# Minibinder variants against 5-hydroxyisourate hydrolase

The binder covers a surface of strands and loops on 5-hydroxyisourate hydrolase from the Terrabacteria group. This surface comes mostly from stretches near the two ends of the target chain, and mixes leucines and tyrosines with serines, threonines, glycines and arginines.

Target sequence: MTISTHVLDSTTGRPAAGVGVKLEAGGAVVAAQTDGDGRIAALPTPGEGVYRLVFDLDGRSGFYPEVVITFRVSDPAAHYHVPLLLSPFAYSTYRGS

The starting design is a helical minibinder of 63 residues: SPNYDAFSDEELREEAVELLREMRRDDGSGMTLGDARHIYSMFMATPREKKPRFLRLLVRLLQ

Backbone model:
């Protein structure tokens, strides 16, 4: 199935468009960018295991040039929504819907 | 969404609590209470004049 994300930037009060995001799993890397609404709708989950979402925030965040979210995919048939809510000196992520 | 620029400090805080409650899931997936508390701390740390825009972002997360 797939992984999605939604990047929201509280500094601007808007979604963060054009953010480079890499999905790393088992030595493979898939790259994409957030769309005009700050979203990536689908990144592949070919199998169970540990996945890393790597957000390139250089040029957007002065404090966080990069954020890495590591999570486990136990059911590759499921969908995993993993948003990033960004503030100047904090961020939050969780498994959304 | 509501006009958060018109809310009092207490109304903004109450709205943050309500939005975060709506973001929690009962089935053991999604946002935990700890996740909600963390986002609330980010809201509290947000300068007063920027709290309305923070709430608008929370509304977008529900979508």
């Amino acid at each position: 199935m797939t992984i999605s994300t939604h990047v929201l930037d509280s500094t601007t009060g808007r979604p963060a468009a054009g953010v480079g995001v890499k999905l790393e799993a088992g030595g493979a890397v898939v790259a994409a960018q957030t769309d005009g609404d700050g979203r990536i709708a689908a990144l592949p989950t070919p199998g169970e295991g540990v996945y890393r979402l790597v957000f390139d925030l250089d040029g957007r965040s002065g404090f966080y040039p990069e954020v890495v979210i590591t999570f486990r995919v136990s059911d590759p048939a499921a969908h995993y929504h993993v948003p990033l809510l960004l503030s100047p000196f904090a961020y939050s992520t969780y498994r959304g819907s | 969404s509501p006009n958060y620029d018109a809310f009092s400090d207490e109304e903004l805080r109450e709205e943050a609590v309500e939005l975060l409650r709506e973001m929690r899931r009962d089935d053991g997936s999604g946002m935990t209470l700890g996740d909600a508390r963390h986002i609330y701390s980010m809201f509290m740390a947000t300068p007063r004049e920027k709290k309305p825009r923070f709430l608008r972002l929370l509304v977008r997360l529900l979508q």

All structures and effects on binding described here are a prediction model's guesses, presumably reasonable ones, and none has been measured.

1. What does R53→N do in the binder's third helix? The variant is predicted to bind more tightly than the start and becomes the working design. The starting design has no reliable placement on the target, whereas this one settles with N53 against target G13. A shorter, uncharged side chain may fit more easily beside the glycine's exposed backbone.

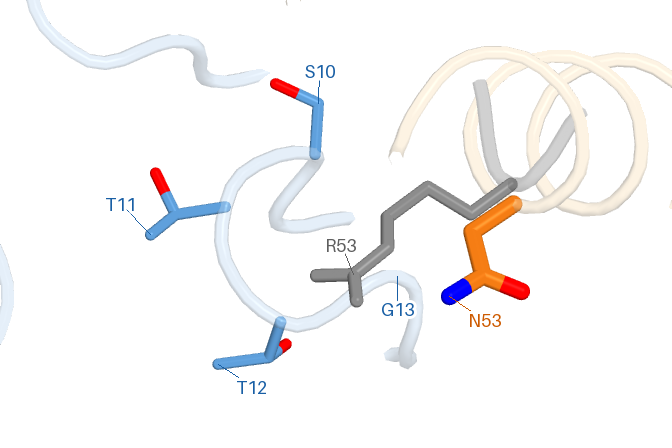
R53→N, with the old side chain in gray, the new one in orange and target S10, T11, T12 and G13 in blue. The close-ups each come from a single predicted structure, whose polar contacts are dashed; the text follows the consensus of the predictions, so the two can differ.

2. How does L57→A fare, one turn along the same helix? It outperforms the working design in silico by a wide margin and is kept. Leucine touches target L8, S10, G13, R14 and L85, while alanine reaches only L8. Binder R60 loses its salt bridge to target D37, but binder N53 now meets target T11 and T12 and hydrogen-bonds to the T11 backbone. Removing bulk probably lets the helix seat better against this loop.

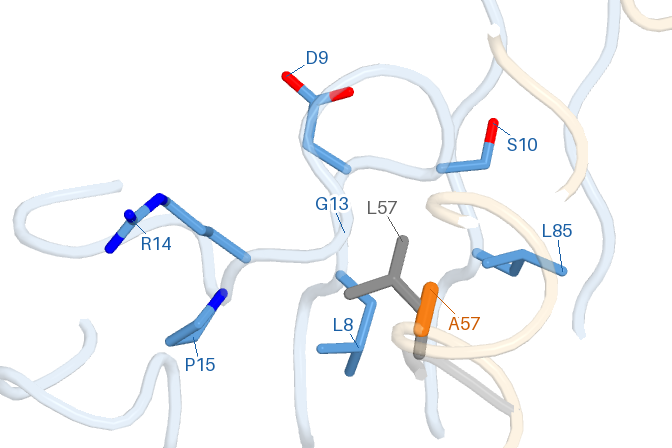
L57→A among target L8, S10, G13, R14 and L85.

3. What about A57→H at that position? Predicted binding is far weaker, so alanine stays. Where alanine rests against target L8, histidine leaves the binder without a dependable pose, suggesting too little room for a polar ring.

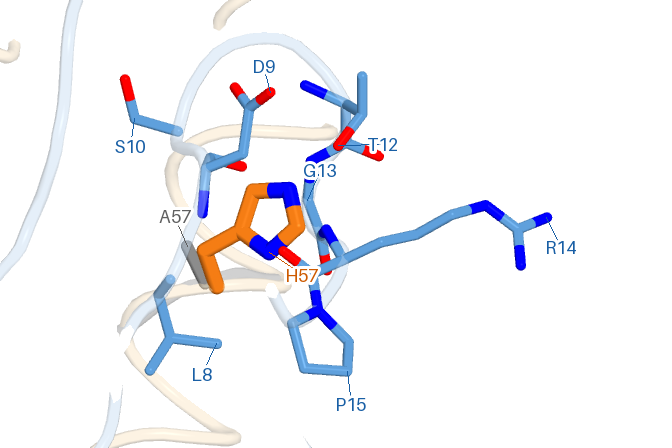
A57→H laid onto the earlier design's pose, near target L8, S10 and G13.

4. Does F54→L, also in the third helix, make a difference? It underperforms in silico and is dropped. Both residues touch target S10 and L85 and form a backbone hydrogen bond with S10, and the variant adds one between binder M31 and target R95. These contacts do not explain the decline, though the larger ring may fill the space better.

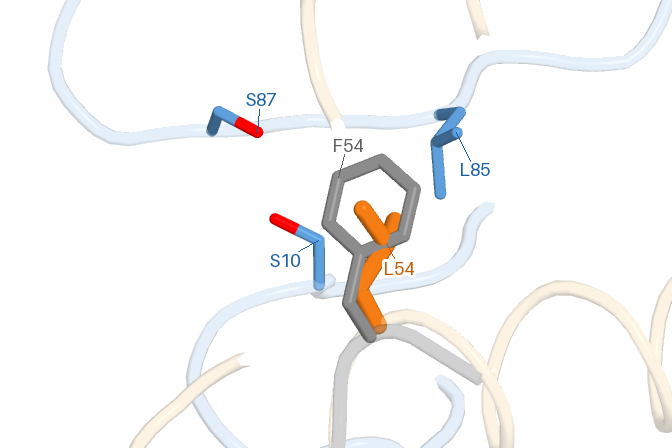
F54→L beside target S10, L85 and S87.

5. What follows from M42→N in the second helix? The variant is predicted to bind more weakly, and methionine remains. Methionine lies across target L85, A90, Y91 and S92, whereas asparagine offers just a hydrogen bond to S92. That bond apparently cannot repay the lost nonpolar packing.

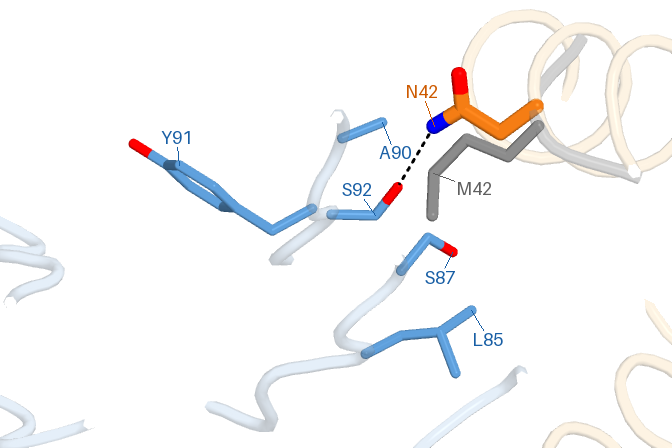
M42→N with target L85, A90, Y91 and S92.

6. How does the second helix take I39→V? The variant performs about the same in silico and is not adopted. Isoleucine sits against target L85, S92 and Y94, while valine only grazes L85 and S92. A backbone hydrogen bond appears between binder G30 and target R95, perhaps offsetting the thinner packing.

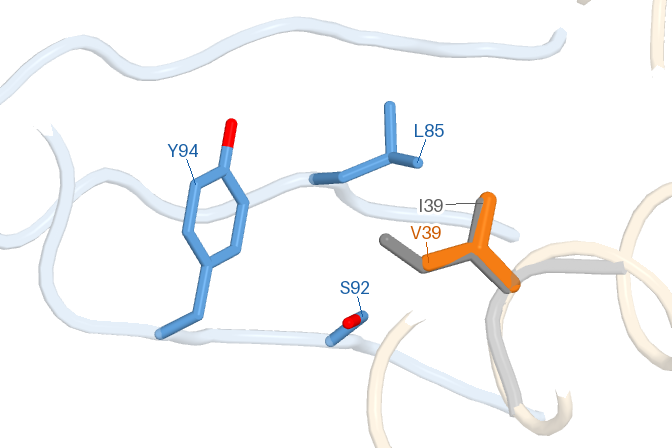
I39→V near target L85, S92 and Y94.

7. And I39→H at the same site? This substitution underperforms the working design in silico and is set aside. Histidine still touches target S92 and Y94 and hydrogen-bonds to S92, and binder G30 again bonds to target R95. Contact with target L85 is lost, however, and the site seems to prefer an aliphatic side chain to a polar ring.

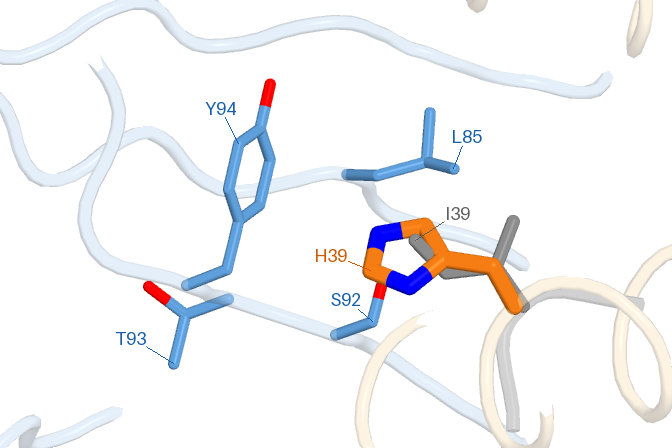
I39→H with target L85, S92, T93 and Y94.

8. What happens with T46→S, in a binder loop? Predicted binding is essentially unchanged, and threonine is retained. Neither residue makes lasting contact with the target, so threonine's extra methyl group appears to matter little.

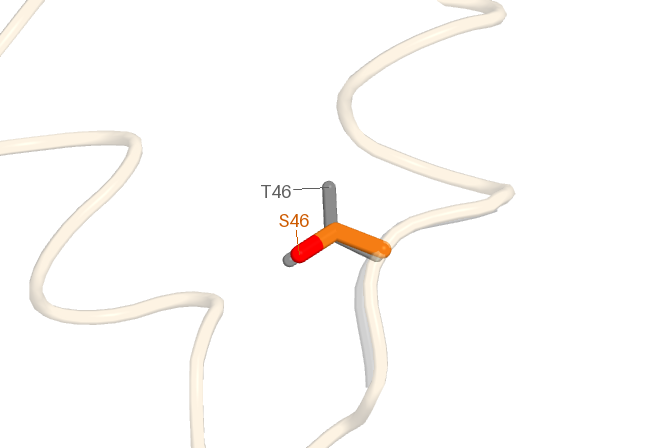
T46→S, with no target residue close enough to be drawn.

9. How does T46→R compare? It underperforms badly in silico and is discarded. Although threonine has no steady partner on the target, the arginine variant cannot be placed with confidence. No lost contact at this position explains that, but a long, charged side chain might crowd the target or disturb the binder's loop.

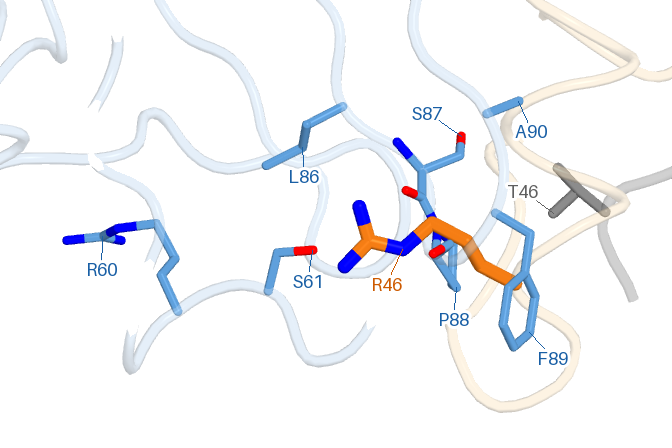
T46→R laid onto the earlier design's pose, near target L86, S87, P88 and F89.

10. Back in the third helix, what does R56→V do? It comes out about level in silico, and arginine stays. Valine sits more fully against target G13, which arginine only brushes, but binder N53 loses its own contact with that glycine. The two changes may cancel.

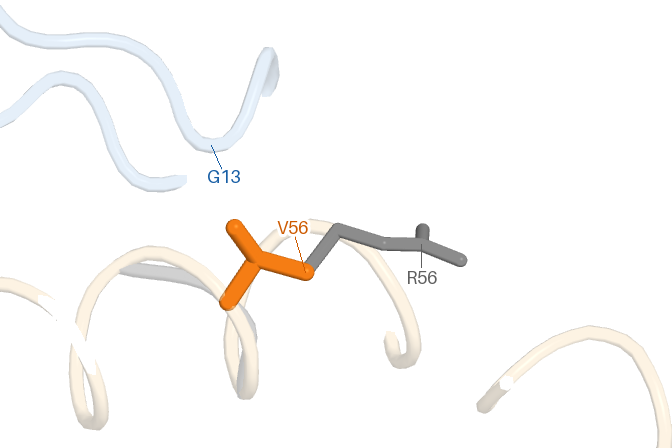
R56→V beside target G13.

11. Does Q63→H, at the binder's last residue, change anything? The variant is predicted to bind about as tightly and is not carried forward. The backbone of Q63 hydrogen-bonds to target R39, whereas histidine makes only glancing contact there. A bond at a presumably mobile chain end may be worth little.

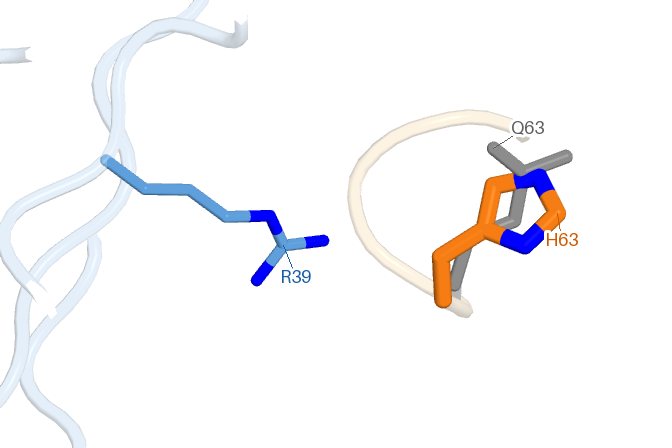
Q63→H beside target R39.

12. What comes of D26→E, in the loop after the first helix? The result is a near tie in silico, so aspartate remains. Aspartate hydrogen-bonds to target S97, while the longer glutamate keeps the charge but finds no steady partner. This link to the target's last residue seems dispensable.

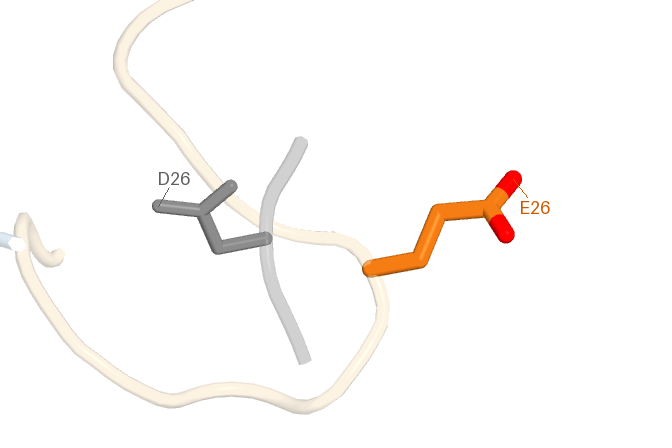
D26→E, with the old binder laid onto the new pose and no target residue close enough to be drawn.

13. What if the substitution is D26→P instead? Predicted binding again hardly moves, and the working design stands. Proline gives up both the charge and the bond to target S97, with no lasting contact in their place. The loop appears to tolerate even this backbone-restricting residue.

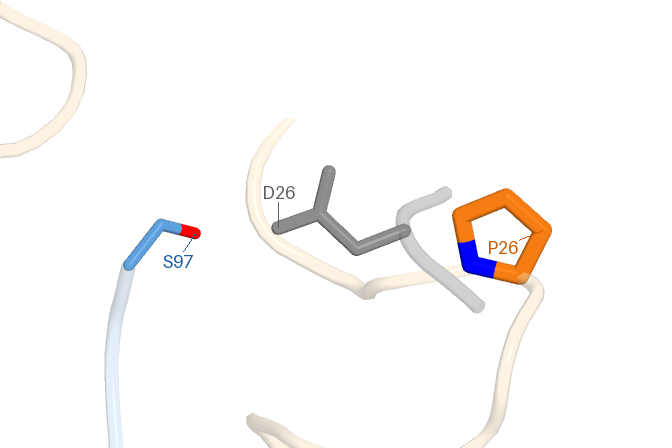
D26→P near target S97.

14. How does I39→R fare in the second helix? The variant is predicted to bind far more weakly and is rejected. Isoleucine's packing against target L85, S92 and Y94 gives way to a complex with no trustworthy arrangement. A long, charged side chain is probably hard to bury in this largely nonpolar spot.

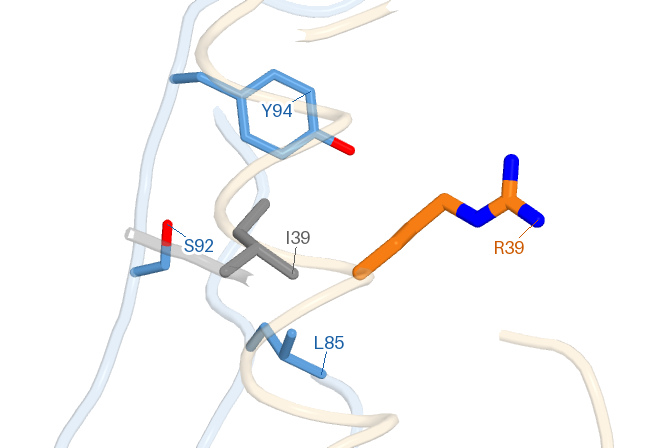
I39→R laid onto the earlier design's pose, with target L85, S92 and Y94.

15. What is the effect of F54→I in the third helix? It underperforms severely in silico, so phenylalanine stays. Isoleucine only skims target S10, losing the backbone hydrogen bond there and the contact with target L85. In the second helix, binder D35 parts from target Y94, and binder H38 from target Y91 and S92. Branching close to the backbone may shift how the whole binder sits.

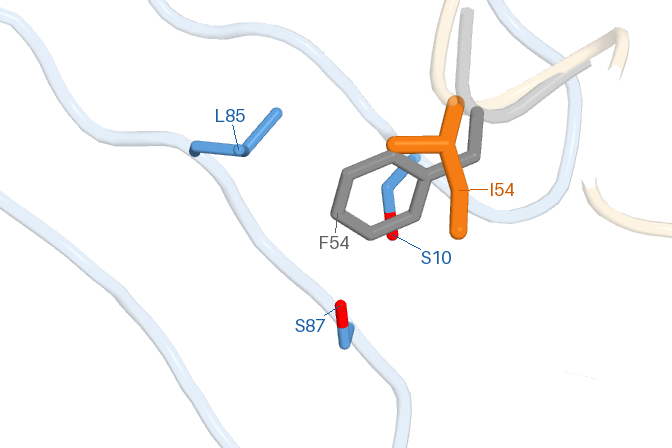
F54→I beside target S10, L85 and S87.

16. Next door, what does N53→E bring? This variant is predicted to bind more weakly and is not kept. Glutamate still touches target T11 and T12 but loses asparagine's hydrogen bond to the T11 backbone, and binder A57 takes over the contact with target G13. Unlike an amide, a carboxylate cannot donate a hydrogen bond, which may account for the decline.

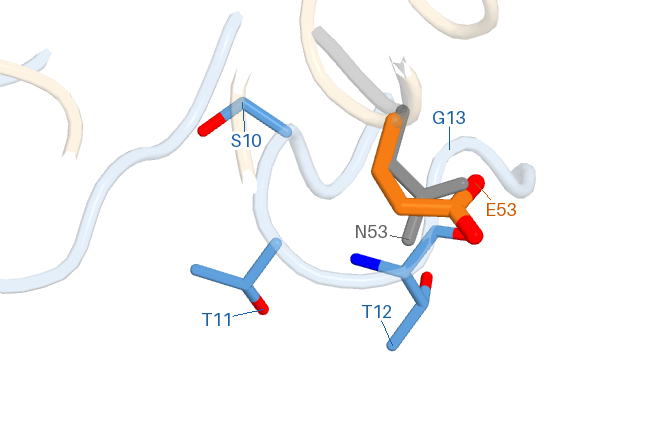
N53→E with target S10, T11, T12 and G13.

17. And N53→S? It roughly matches the working design in silico, leaving asparagine in place. Serine's packing is limited to target T12, without asparagine's reach to T11 and G13, but it preserves the hydrogen bond to the T11 backbone. A short side chain able to donate that bond seems to be what counts.

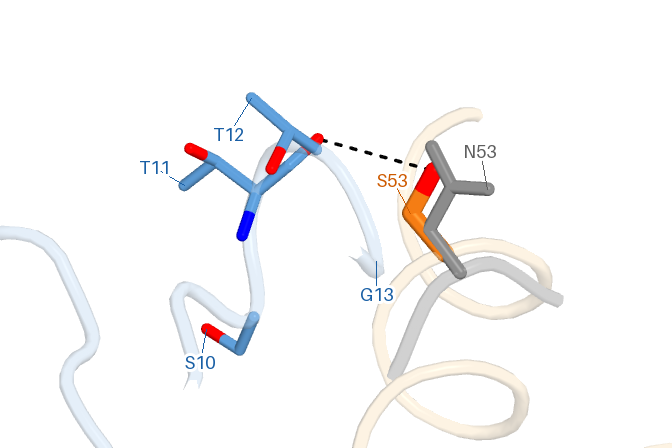
N53→S with target S10, T11, T12 and G13.

18. How does the second helix respond to M42→W? Predicted binding is much weaker, and methionine is retained. Tryptophan keeps target A90, Y91 and S92 but trades L85 for S87. Binder D35 loses target Y94, and binder H38 loses target Y91 and S92. Binder R25 gains packing and a hydrogen bond at target G96, yet approaches the like-charged target R95. The bulky ring probably levers the helix out of position.

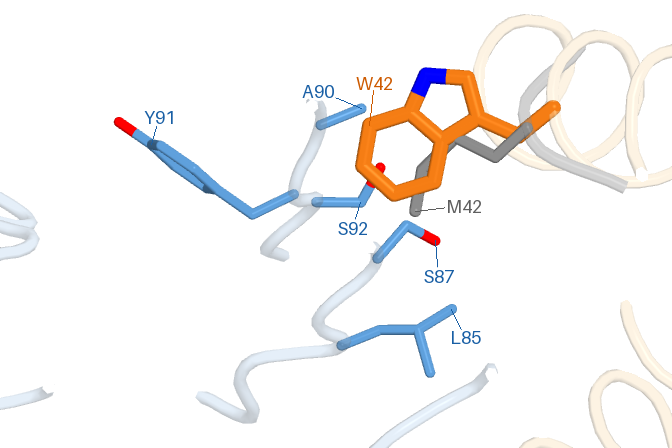
M42→W among target L85, S87, A90, Y91 and S92.

19. What does M23→L do in the first helix? It outperforms the working design in silico and replaces it. Methionine rests against target Y94, which leucine touches only lightly, and binder G30 gains a backbone hydrogen bond with target R95. Leucine may help the neighboring loop settle, but that bond also appears without improvement in steps 6 and 7, so it is not a full explanation.

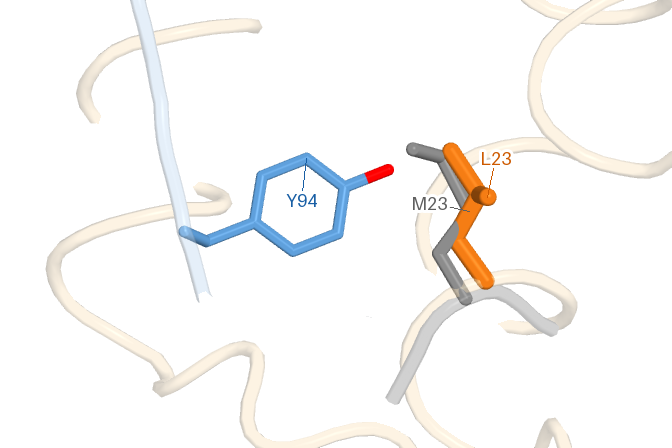
M23→L beside target Y94.

The best design overall carries M23→L/R53→N/L57→A. It is predicted to bind far more tightly than the start, with a confidently modelled interface.

Final sequence: SPNYDAFSDEELREEAVELLRELRRDDGSGMTLGDARHIYSMFMATPREKKPNFLRALVRLLQ

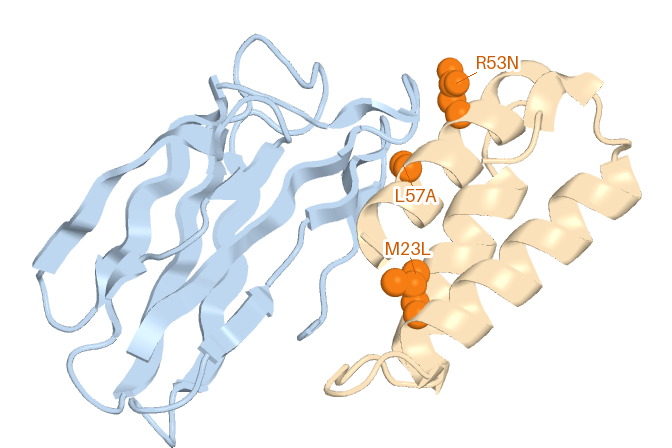
The whole final complex, with the target in pale blue, the binder in pale orange and the side chains that differ from the start as orange spheres.

What does this target want from a binder? The predictions favor a third helix lying close along the target from L8 to P15. That means a tiny alanine at binder position 57, a short hydrogen-bond donor such as asparagine or serine at 53 for the target T11 backbone, and phenylalanine at 54 against target S10 and L85. In the second helix they favor flexible, nonpolar methionine at 42 and isoleucine or valine at 39, facing the patch around target L85 and S92, while binder D35 and H38 meet target Y94, Y91 and S92. Leucine is preferred to methionine at binder position 23, and positions 26, 56 and 63 tolerate the substitutions tried.

The predictions argue against bulk at binder position 57, long charged side chains at 53, leucine and especially isoleucine at 54, and tryptophan at 42. They also disfavor arginine at 39 or 46, and trading nonpolar packing at 39 or 42 for a hydrogen bond to target S92.